# Side-chain swaps in a nanobody against a YCII-related protein

The target was a YCII-related protein: MSRGEVRTVGIPDRNVSARGLVRAPWLNVGMQTFAITYVYSEDTAALDEHRPAHRAYLSALAASGSLLASGPVRQEDMTGALIIVQAPHAGAAIALLEGDPFWQQGLVLDRAVVEWNIVIGAWAETE

The starting binder was a nanobody, numbered sequentially along its chain: QVQLQESGGGLVQPGGSLRLSCAASGSGFRIILMGWYRQAPGKQREQVATILESGDTLYADSVKGRFTISRDNAKNTVYLQMNSLKPEDTAVYYCNAGYLTSRDEGDNSWGQGTQVTVSS

Structure prediction before any mutation:
């Protein structure tokens, strides 16, 4: 019984519906939030080839509650992604993503990990 | 779709131990991660322990050193060994699996939950 009635991509209520009353991903109390950025290879053909598997992998993480959001980003002439996960520490956040086909195929040229304390906004932790 | 069956909950005294099991069944899927979450009355659900396809494990700080997650790939089953149990570990424990379908689409499944009660 989770229902998409809700809602809301990546920000349902804390943990989603009953069976997936797993209302919102950020309901993982006691975990930290990490923002991870990827810089992609310029090999757009390889990116396009592996993008379905990459999205499937991230979707499985999102469905389990480990990934809050992911999406492509552009800065000037470079492409990449911003990926928001919950994990107990930075090494664990990295481990969650090392099964990503883009990483495994060498299509991520650089990545950065920062702990992100969300204090204002719809994703801010509630008490 | 992956179906999860939990077992092993019950009533135990403080300091005691329990072992939870979660068996995954179905065909045509590739499990990316499995793990345990718990929810006590009046509290938010929290992650307890997760094991990745790689074998790497993740633990909430509140259980590190006391709980161990492990996996038997032949049985598609994960276990949560809970030692040194405290009253604050009392909760319904839910198993979750994140997986890829045969079409490489991400999905997840939850078990129905198993009650763990730690009380004198």
């Amino acid at each position: 019984m989770s229902r998409g009635e809700v809602r809301t991509v990546g920000i349902p209520d804390r943990n989603v519906s009953a069976r997936g009353l797993v209302r919102a991903p950020w309901l993982n109390v006691g975990m930290q939030t990490f923002a991870i950025t990827y810089v992609y290879s310029e090999d757009t053909a390889a990116l396009d080839e592996h993008r379905p598997a990459h999205r499937a992998y991230l979707s499985a993480l999102a469905a389990s509650g480990s990934l809050l959001a992911s999406g492509p980003v552009r800065q000037e002439d470079m492409t990449g992604a911003l990926i928001i996960v919950q994990a107990p520490h930075a090494g664990a956040a990295i481990a969650l993503l090392e099964g990503d086909p883009f990483w495994q195929q060498g299509l991520v040229l650089d990545r950065a990990v920062v702990e992100w304390n969300i204090v204002i906004g719809a994703w801010a932790e509630t008490e | 779709q992956v179906q999860l069956q939990e077992s092993g909950g019950g009533l135990v005294q403080p300091g005691g131990s329990l072992r939870l099991s979660c068996a995954a069944s179905g065909s045509g899927f590739r499990i990316i991660l499995m793990g345990w979450y718990r929810q006590a009355p009046g509290k938010q659900r929290e992650q307890v322990a997760t094991i990745l396809e790689s074998g790497d494990t993740l633990y909430a700080d509140s259980v590190k050193g006391r709980f161990t997650i492990s996996r038997d790939n032949a049985k598609n089953t994960v276990y949560l060994q809970m030692n040194s149990l405290k009253p604050e570990d009392t909760a319904v424990y839910y198993c979750n699996a994140g997986y890829l379908t045969s079409r490489d689409e991400g999905d997840n499944s939850w078990g129905q939950g198993t009650q763990v009660t730690v009380s004198s």

All structures and binding effects described here came from computational prediction, not from experiment.

## Y99R and G106L

Both swaps lay in the binder's CDR3, where Y99 grazed target A60 and G106 lay lightly against target A56, S59 and A60. The mutant showed a large predicted loss and could not be placed reliably on the target. Leucine may have crowded the helix, or arginine may have failed to replace the aromatic ring. The starting design remained the incumbent.

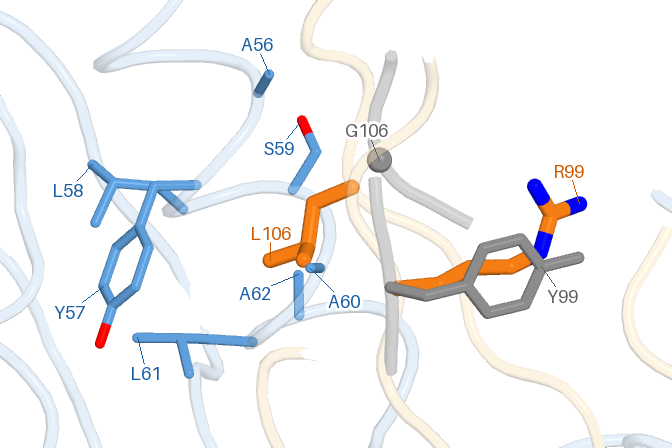
G106L and Y99R are laid onto the earlier pose beside target residues A56 to A62, with old side chains gray, new ones orange and the target blue. The close-ups each come from a single predicted structure, whose polar contacts are dashed; the description keeps to bonds found in a majority of the models.

## Y59L

Binder Y59, in CDR2, made only slight contact with target P88. Leucine left predicted binding essentially unchanged and was not kept. It brushed target M31 and P88, suggesting a peripheral position with little need for a ring.

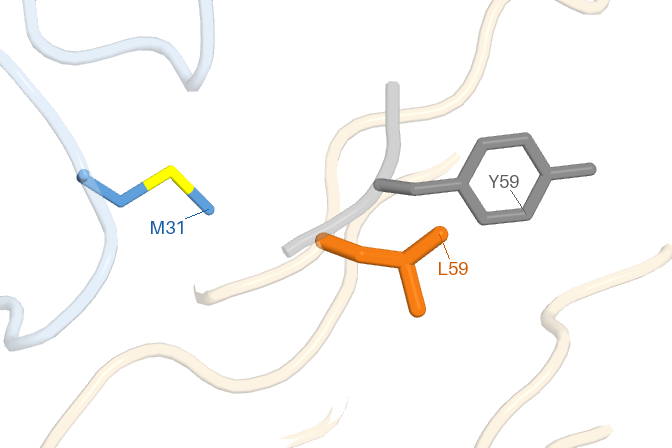
Y59L is shown with target M31.

## D56Y and E105T

Binder D56 in CDR2 skimmed target A95, and E105 in CDR3 skimmed target A56. Replacing both acids was predicted to improve binding, and this mutant became the incumbent.

Y56 packed against target A92 and A95, while T105 remained marginal. The pose shifted, and binder Q44 lost contact with target V29. An aromatic ring plausibly covered the two helical alanines better than a short, charged side chain, although the swaps were not tested separately.

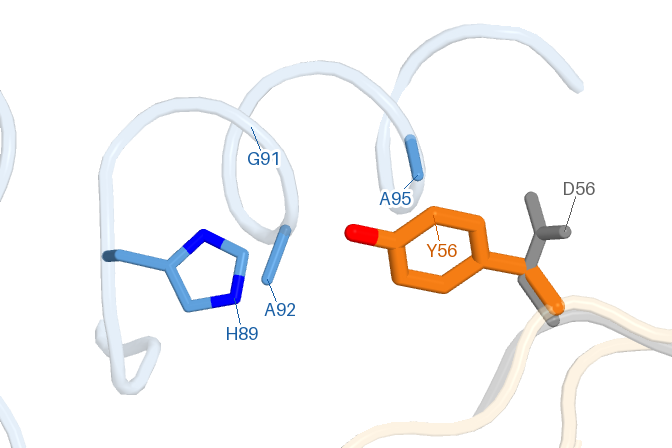
D56Y is shown with target H89, G91, A92 and A95.

## L33P and G106A

In CDR1, binder L33 rested on target L61 and S64, while G106 in CDR3 lay close to target A56, S59 and A60. The pair was predicted to destabilize the complex severely and was discarded. No dependable pose emerged. Proline could have distorted the backbone while removing leucine's packing, and even a methyl group might have been too much at 106.

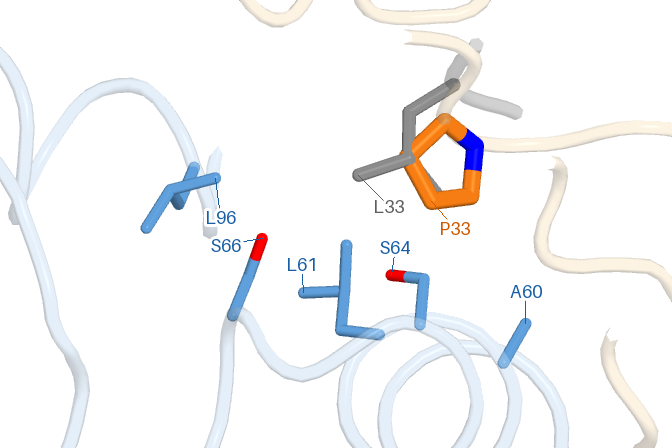
L33P is shown with target A60, L61, S64, S66 and L96.

## Y56I and G98N

Binder Y56 covered target A92 and A95, and the backbone of G98 in CDR3 formed a hydrogen bond with target S64. A large predicted loss followed, leaving the incumbent in place. The binding geometry became uncertain. Isoleucine lacked the flat ring, and asparagine may have obstructed the backbone's approach to target S64, but their effects could not be separated.

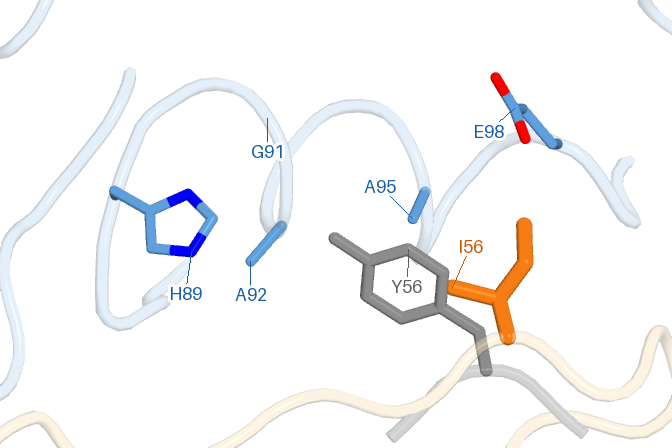
Y56I is shown with target H89, G91, A92, A95 and E98.

## Y99S

This mutant changed only binder Y99, which had just a glancing contact with target A60. Serine was predicted to impair binding sharply and was rejected. No reliable pose remained, a result that so small a contact did not explain. The tyrosine may instead have supported the shape of CDR3, which would also fit the loss seen with the Y99R pair.

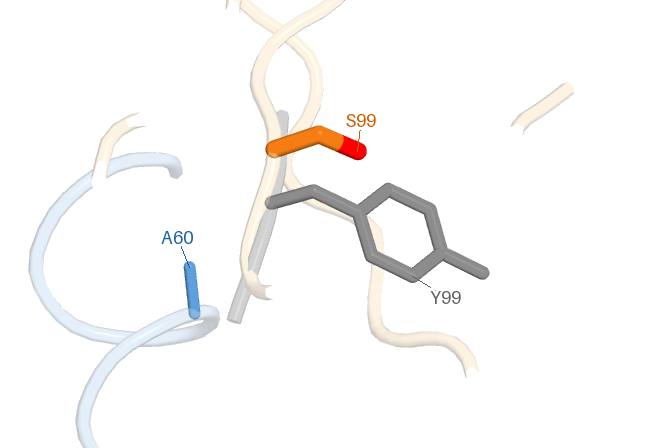
Y99S is shown with target A60.

## Y56W and L100Y

Binder Y56 lay on target A92 and A95, and L100 in CDR3 lay on target A56. Enlarging both produced a predicted loss, so neither swap was carried forward.

The nanobody adopted a different pose, with W56 against target E98, G99 and Q104, and Y100 against target P52 and A53. One or both larger rings may have fitted poorly at the original site, and the new contacts apparently did not compensate.

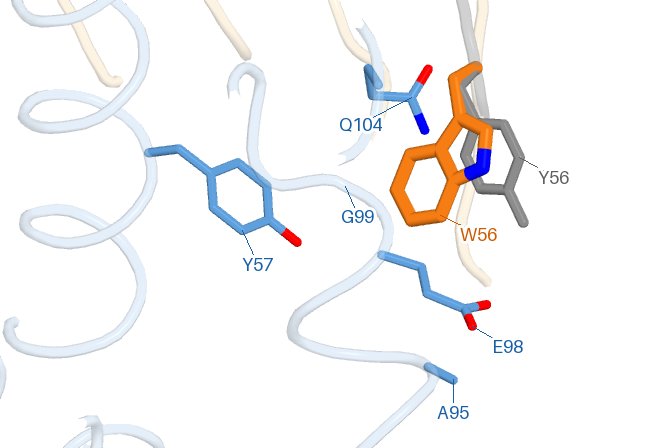
Y56W is shown with target Y57, A95, E98, G99 and Q104, with the old binder laid onto the new pose.

## L33D and L58F

Binder L33 packed against target L61 and S64, and binder L58 in CDR2 against target P88 and A92. The mutant was predicted to destabilize the complex, and the incumbent stood.

D33 formed a hydrogen bond with target S64 but no longer packed on L61, while F58 kept the same partners as leucine. Binder E46 and N108 gained contacts with target V29 and S64, respectively, but framework Y37 lost its hydrogen bond to the target S64 backbone. Placing a charge beside a hydrophobic patch was a plausible cost, though phenylalanine may also have contributed.

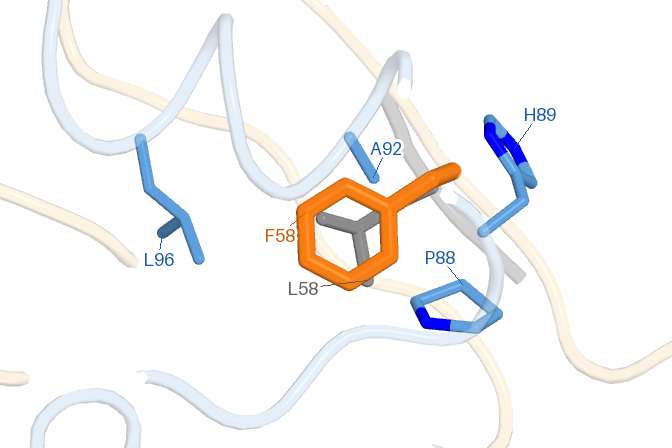
L58F is shown with target P88, H89, A92 and L96.

## L58I and Y59V

These neighboring CDR2 swaps replaced binder L58, seated on target P88 and A92, and Y59, at the edge of target P88. Together they gave a predicted gain and were carried forward in the new incumbent.

I58 kept both partners and reached target L96, a contact leucine had made in the starting design but had since lost. V59 still only grazed target P88. Isoleucine's branching may have suited this nonpolar patch, although a contribution from valine could not be excluded.

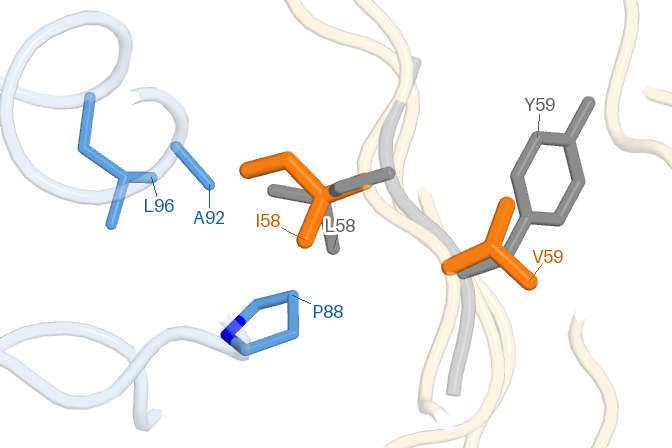
L58I and Y59V are shown with target P88, A92 and L96.

## I32Q and T105V

Binder I32 in CDR1 packed against target Y57 and A60, whereas T105 in CDR3 hardly met target A56. The predicted loss was large, and the mutant was dropped. It had no well-defined pose. Glutamine probably suited the aromatic and methyl surface less well than isoleucine, though valine might also have disturbed CDR3.

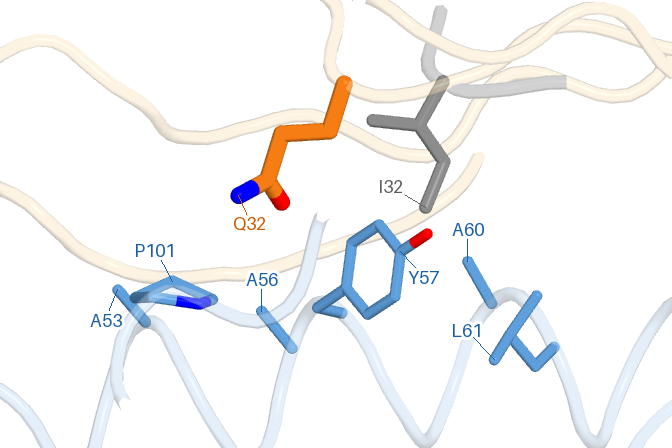
I32Q is shown with target A53, A56, Y57, A60, L61 and P101.

## I32N and G106W

This mutant altered binder I32, which contacted target Y57 and A60, together with G106, which skirted target A56, S59 and A60. It was predicted to impair binding severely and did not replace the incumbent. Its position on the target was unresolved. Asparagine offered less nonpolar surface, and tryptophan added bulk close to the helix, so either could have been responsible.

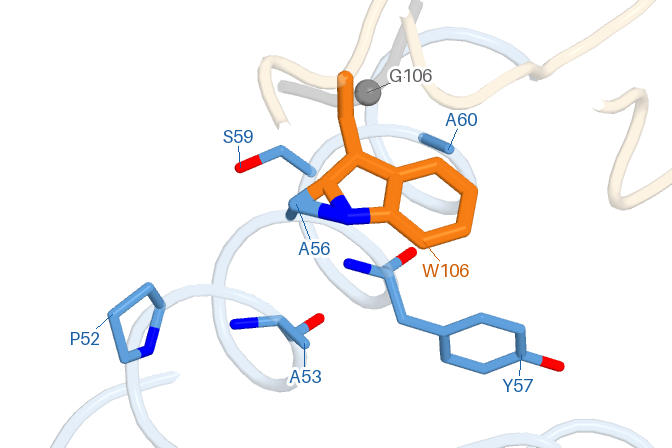
G106W is shown with target P52, A53, A56, Y57, S59 and A60.

## L52W

Binder L52 in CDR2 sat against target A95 and L96. Tryptophan alone was predicted to destabilize the complex greatly, and leucine was retained. No credible pose was obtained. Because both residues are hydrophobic, size or shape was the likelier problem: the rigid indole may not have fitted the space that leucine occupied.

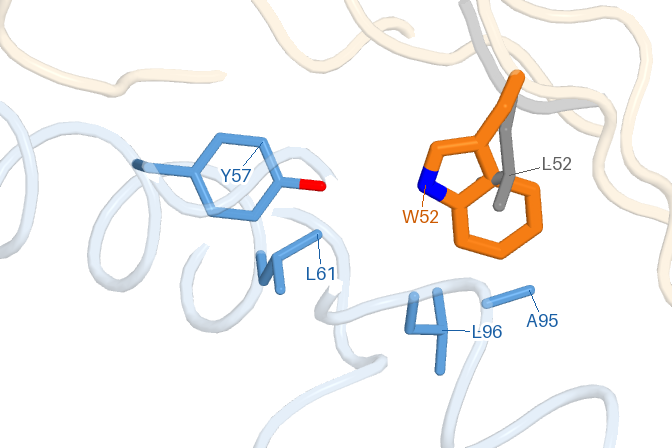
L52W is laid onto the earlier pose beside target Y57, L61, A95 and L96.

## Y56R

In the incumbent, binder Y56 packed on target A92 and A95 and also formed a hydrogen bond with the A92 backbone. Arginine brought a predicted loss and was not adopted.

R56 still packed on target A95 and formed a salt bridge with target E98, but both interactions with A92 disappeared. A probably exposed ion pair seemed a poor exchange for the ring's packing and hydrogen bond.

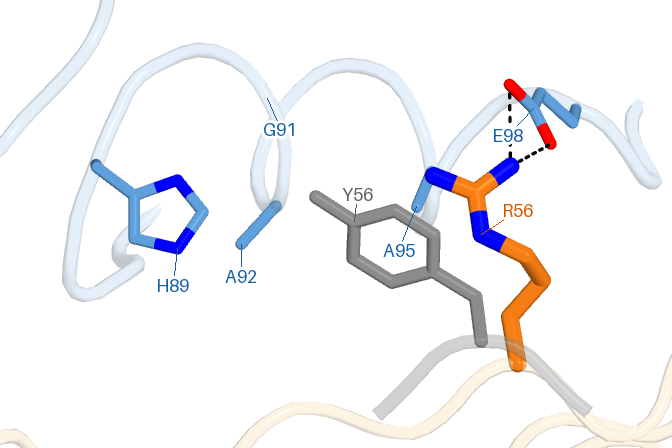
Y56R is shown with target H89, G91, A92, A95 and E98.

## Y56Q and S102N

The swap at binder Y56, the partner of target A92 and A95, was paired with one at S102, a CDR3 residue without persistent target contact. The combination was predicted to impair binding, leaving the incumbent unchanged.

Q56 only brushed target A95 and E98, and N102 likewise found no steady partner. As with arginine, losing the hold on target A92 was the likely cause, although an indirect effect of N102 remained possible.

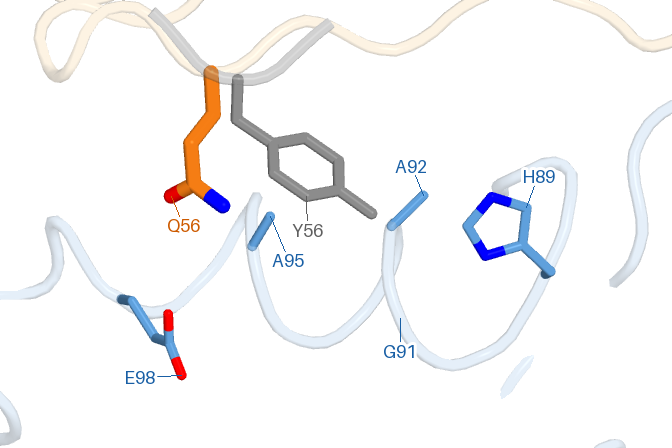
Y56Q is shown with target H89, G91, A92, A95 and E98.

## I32K and G106Y

Binder I32, lying on target Y57 and A60, became lysine, and G106, near target A56, S59 and A60, became tyrosine. The result was a large predicted loss, and the mutant was set aside. It could not be positioned with confidence. A charge on the nonpolar patch and a ring in place of glycine were both plausible causes, and neither was isolated.

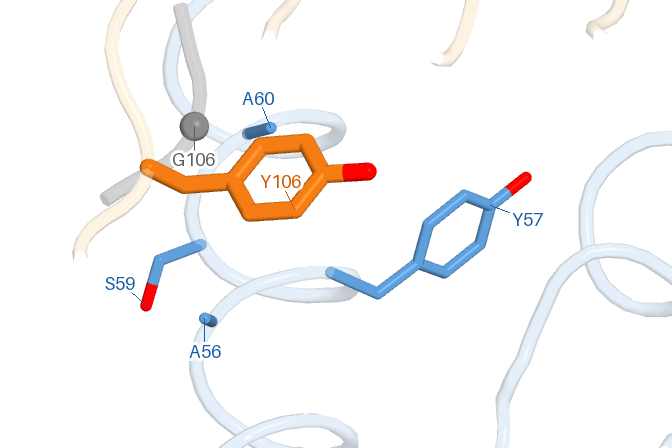
G106Y is shown with target A56, Y57, S59 and A60.

## N108S

Binder N108 in CDR3 packed against target A63 and formed a hydrogen bond with its backbone. Serine was predicted to stabilize the complex, making this mutant the incumbent.

S108 preserved both interactions and added packing against target S64, while binder L33 lost contact with target L61. The shorter polar side chain may have let CDR3 settle closer to the end of the helix without giving up the hydrogen bond.

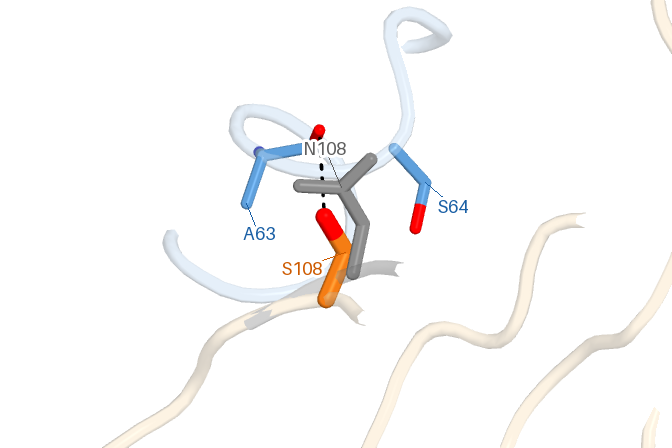
N108S is shown with target A63 and S64.

## The final design

The best design carried D56Y, L58I, Y59V, E105T and N108S. It showed a large predicted gain over the start, and its interface was modelled with confidence.

Its sequence was: QVQLQESGGGLVQPGGSLRLSCAASGSGFRIILMGWYRQAPGKQREQVATILESGYTIVADSVKGRFTISRDNAKNTVYLQMNSLKPEDTAVYYCNAGYLTSRDTGDSSWGQGTQVTVSS

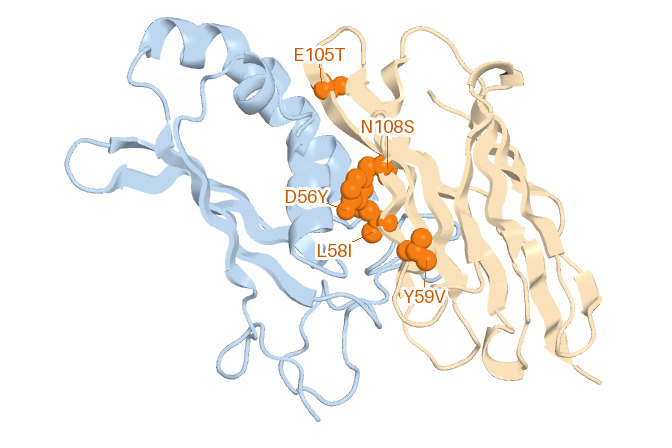
The whole final complex is shown with the target pale blue, the binder pale orange and the side chains that differ from the start as orange spheres.

## What the predictions favored

On the target's P88, A92, A95 and L96 patch, the predictions favored closely fitting, largely nonpolar CDR2 side chains: leucine at 52, tyrosine at 56 and isoleucine at 58. Tryptophan at 52 and arginine at 56 each gave a predicted loss alone, whereas position 59 tolerated smaller aliphatic residues.

Along the target helix from P52 to S64, binder I32 and L100 supplied hydrophobic packing, and D104 rested against target P52 and A53. Target S64 was a focal point, packing against binder L33 and forming hydrogen bonds with Y37, N96 and the G98 backbone. Beside it, serine was preferred to asparagine at binder 108. Framework Q47 met target N28 and M31, and framework W110 met target I11, though neither was varied.

The predictions also favored keeping binder Y99 despite its sparse contact. Polar or charged residues at 32, proline or aspartate at 33, and replacements for G98 or G106 appeared only in mutants with predicted losses. Each came with a second swap, so the case for avoiding them was less certain.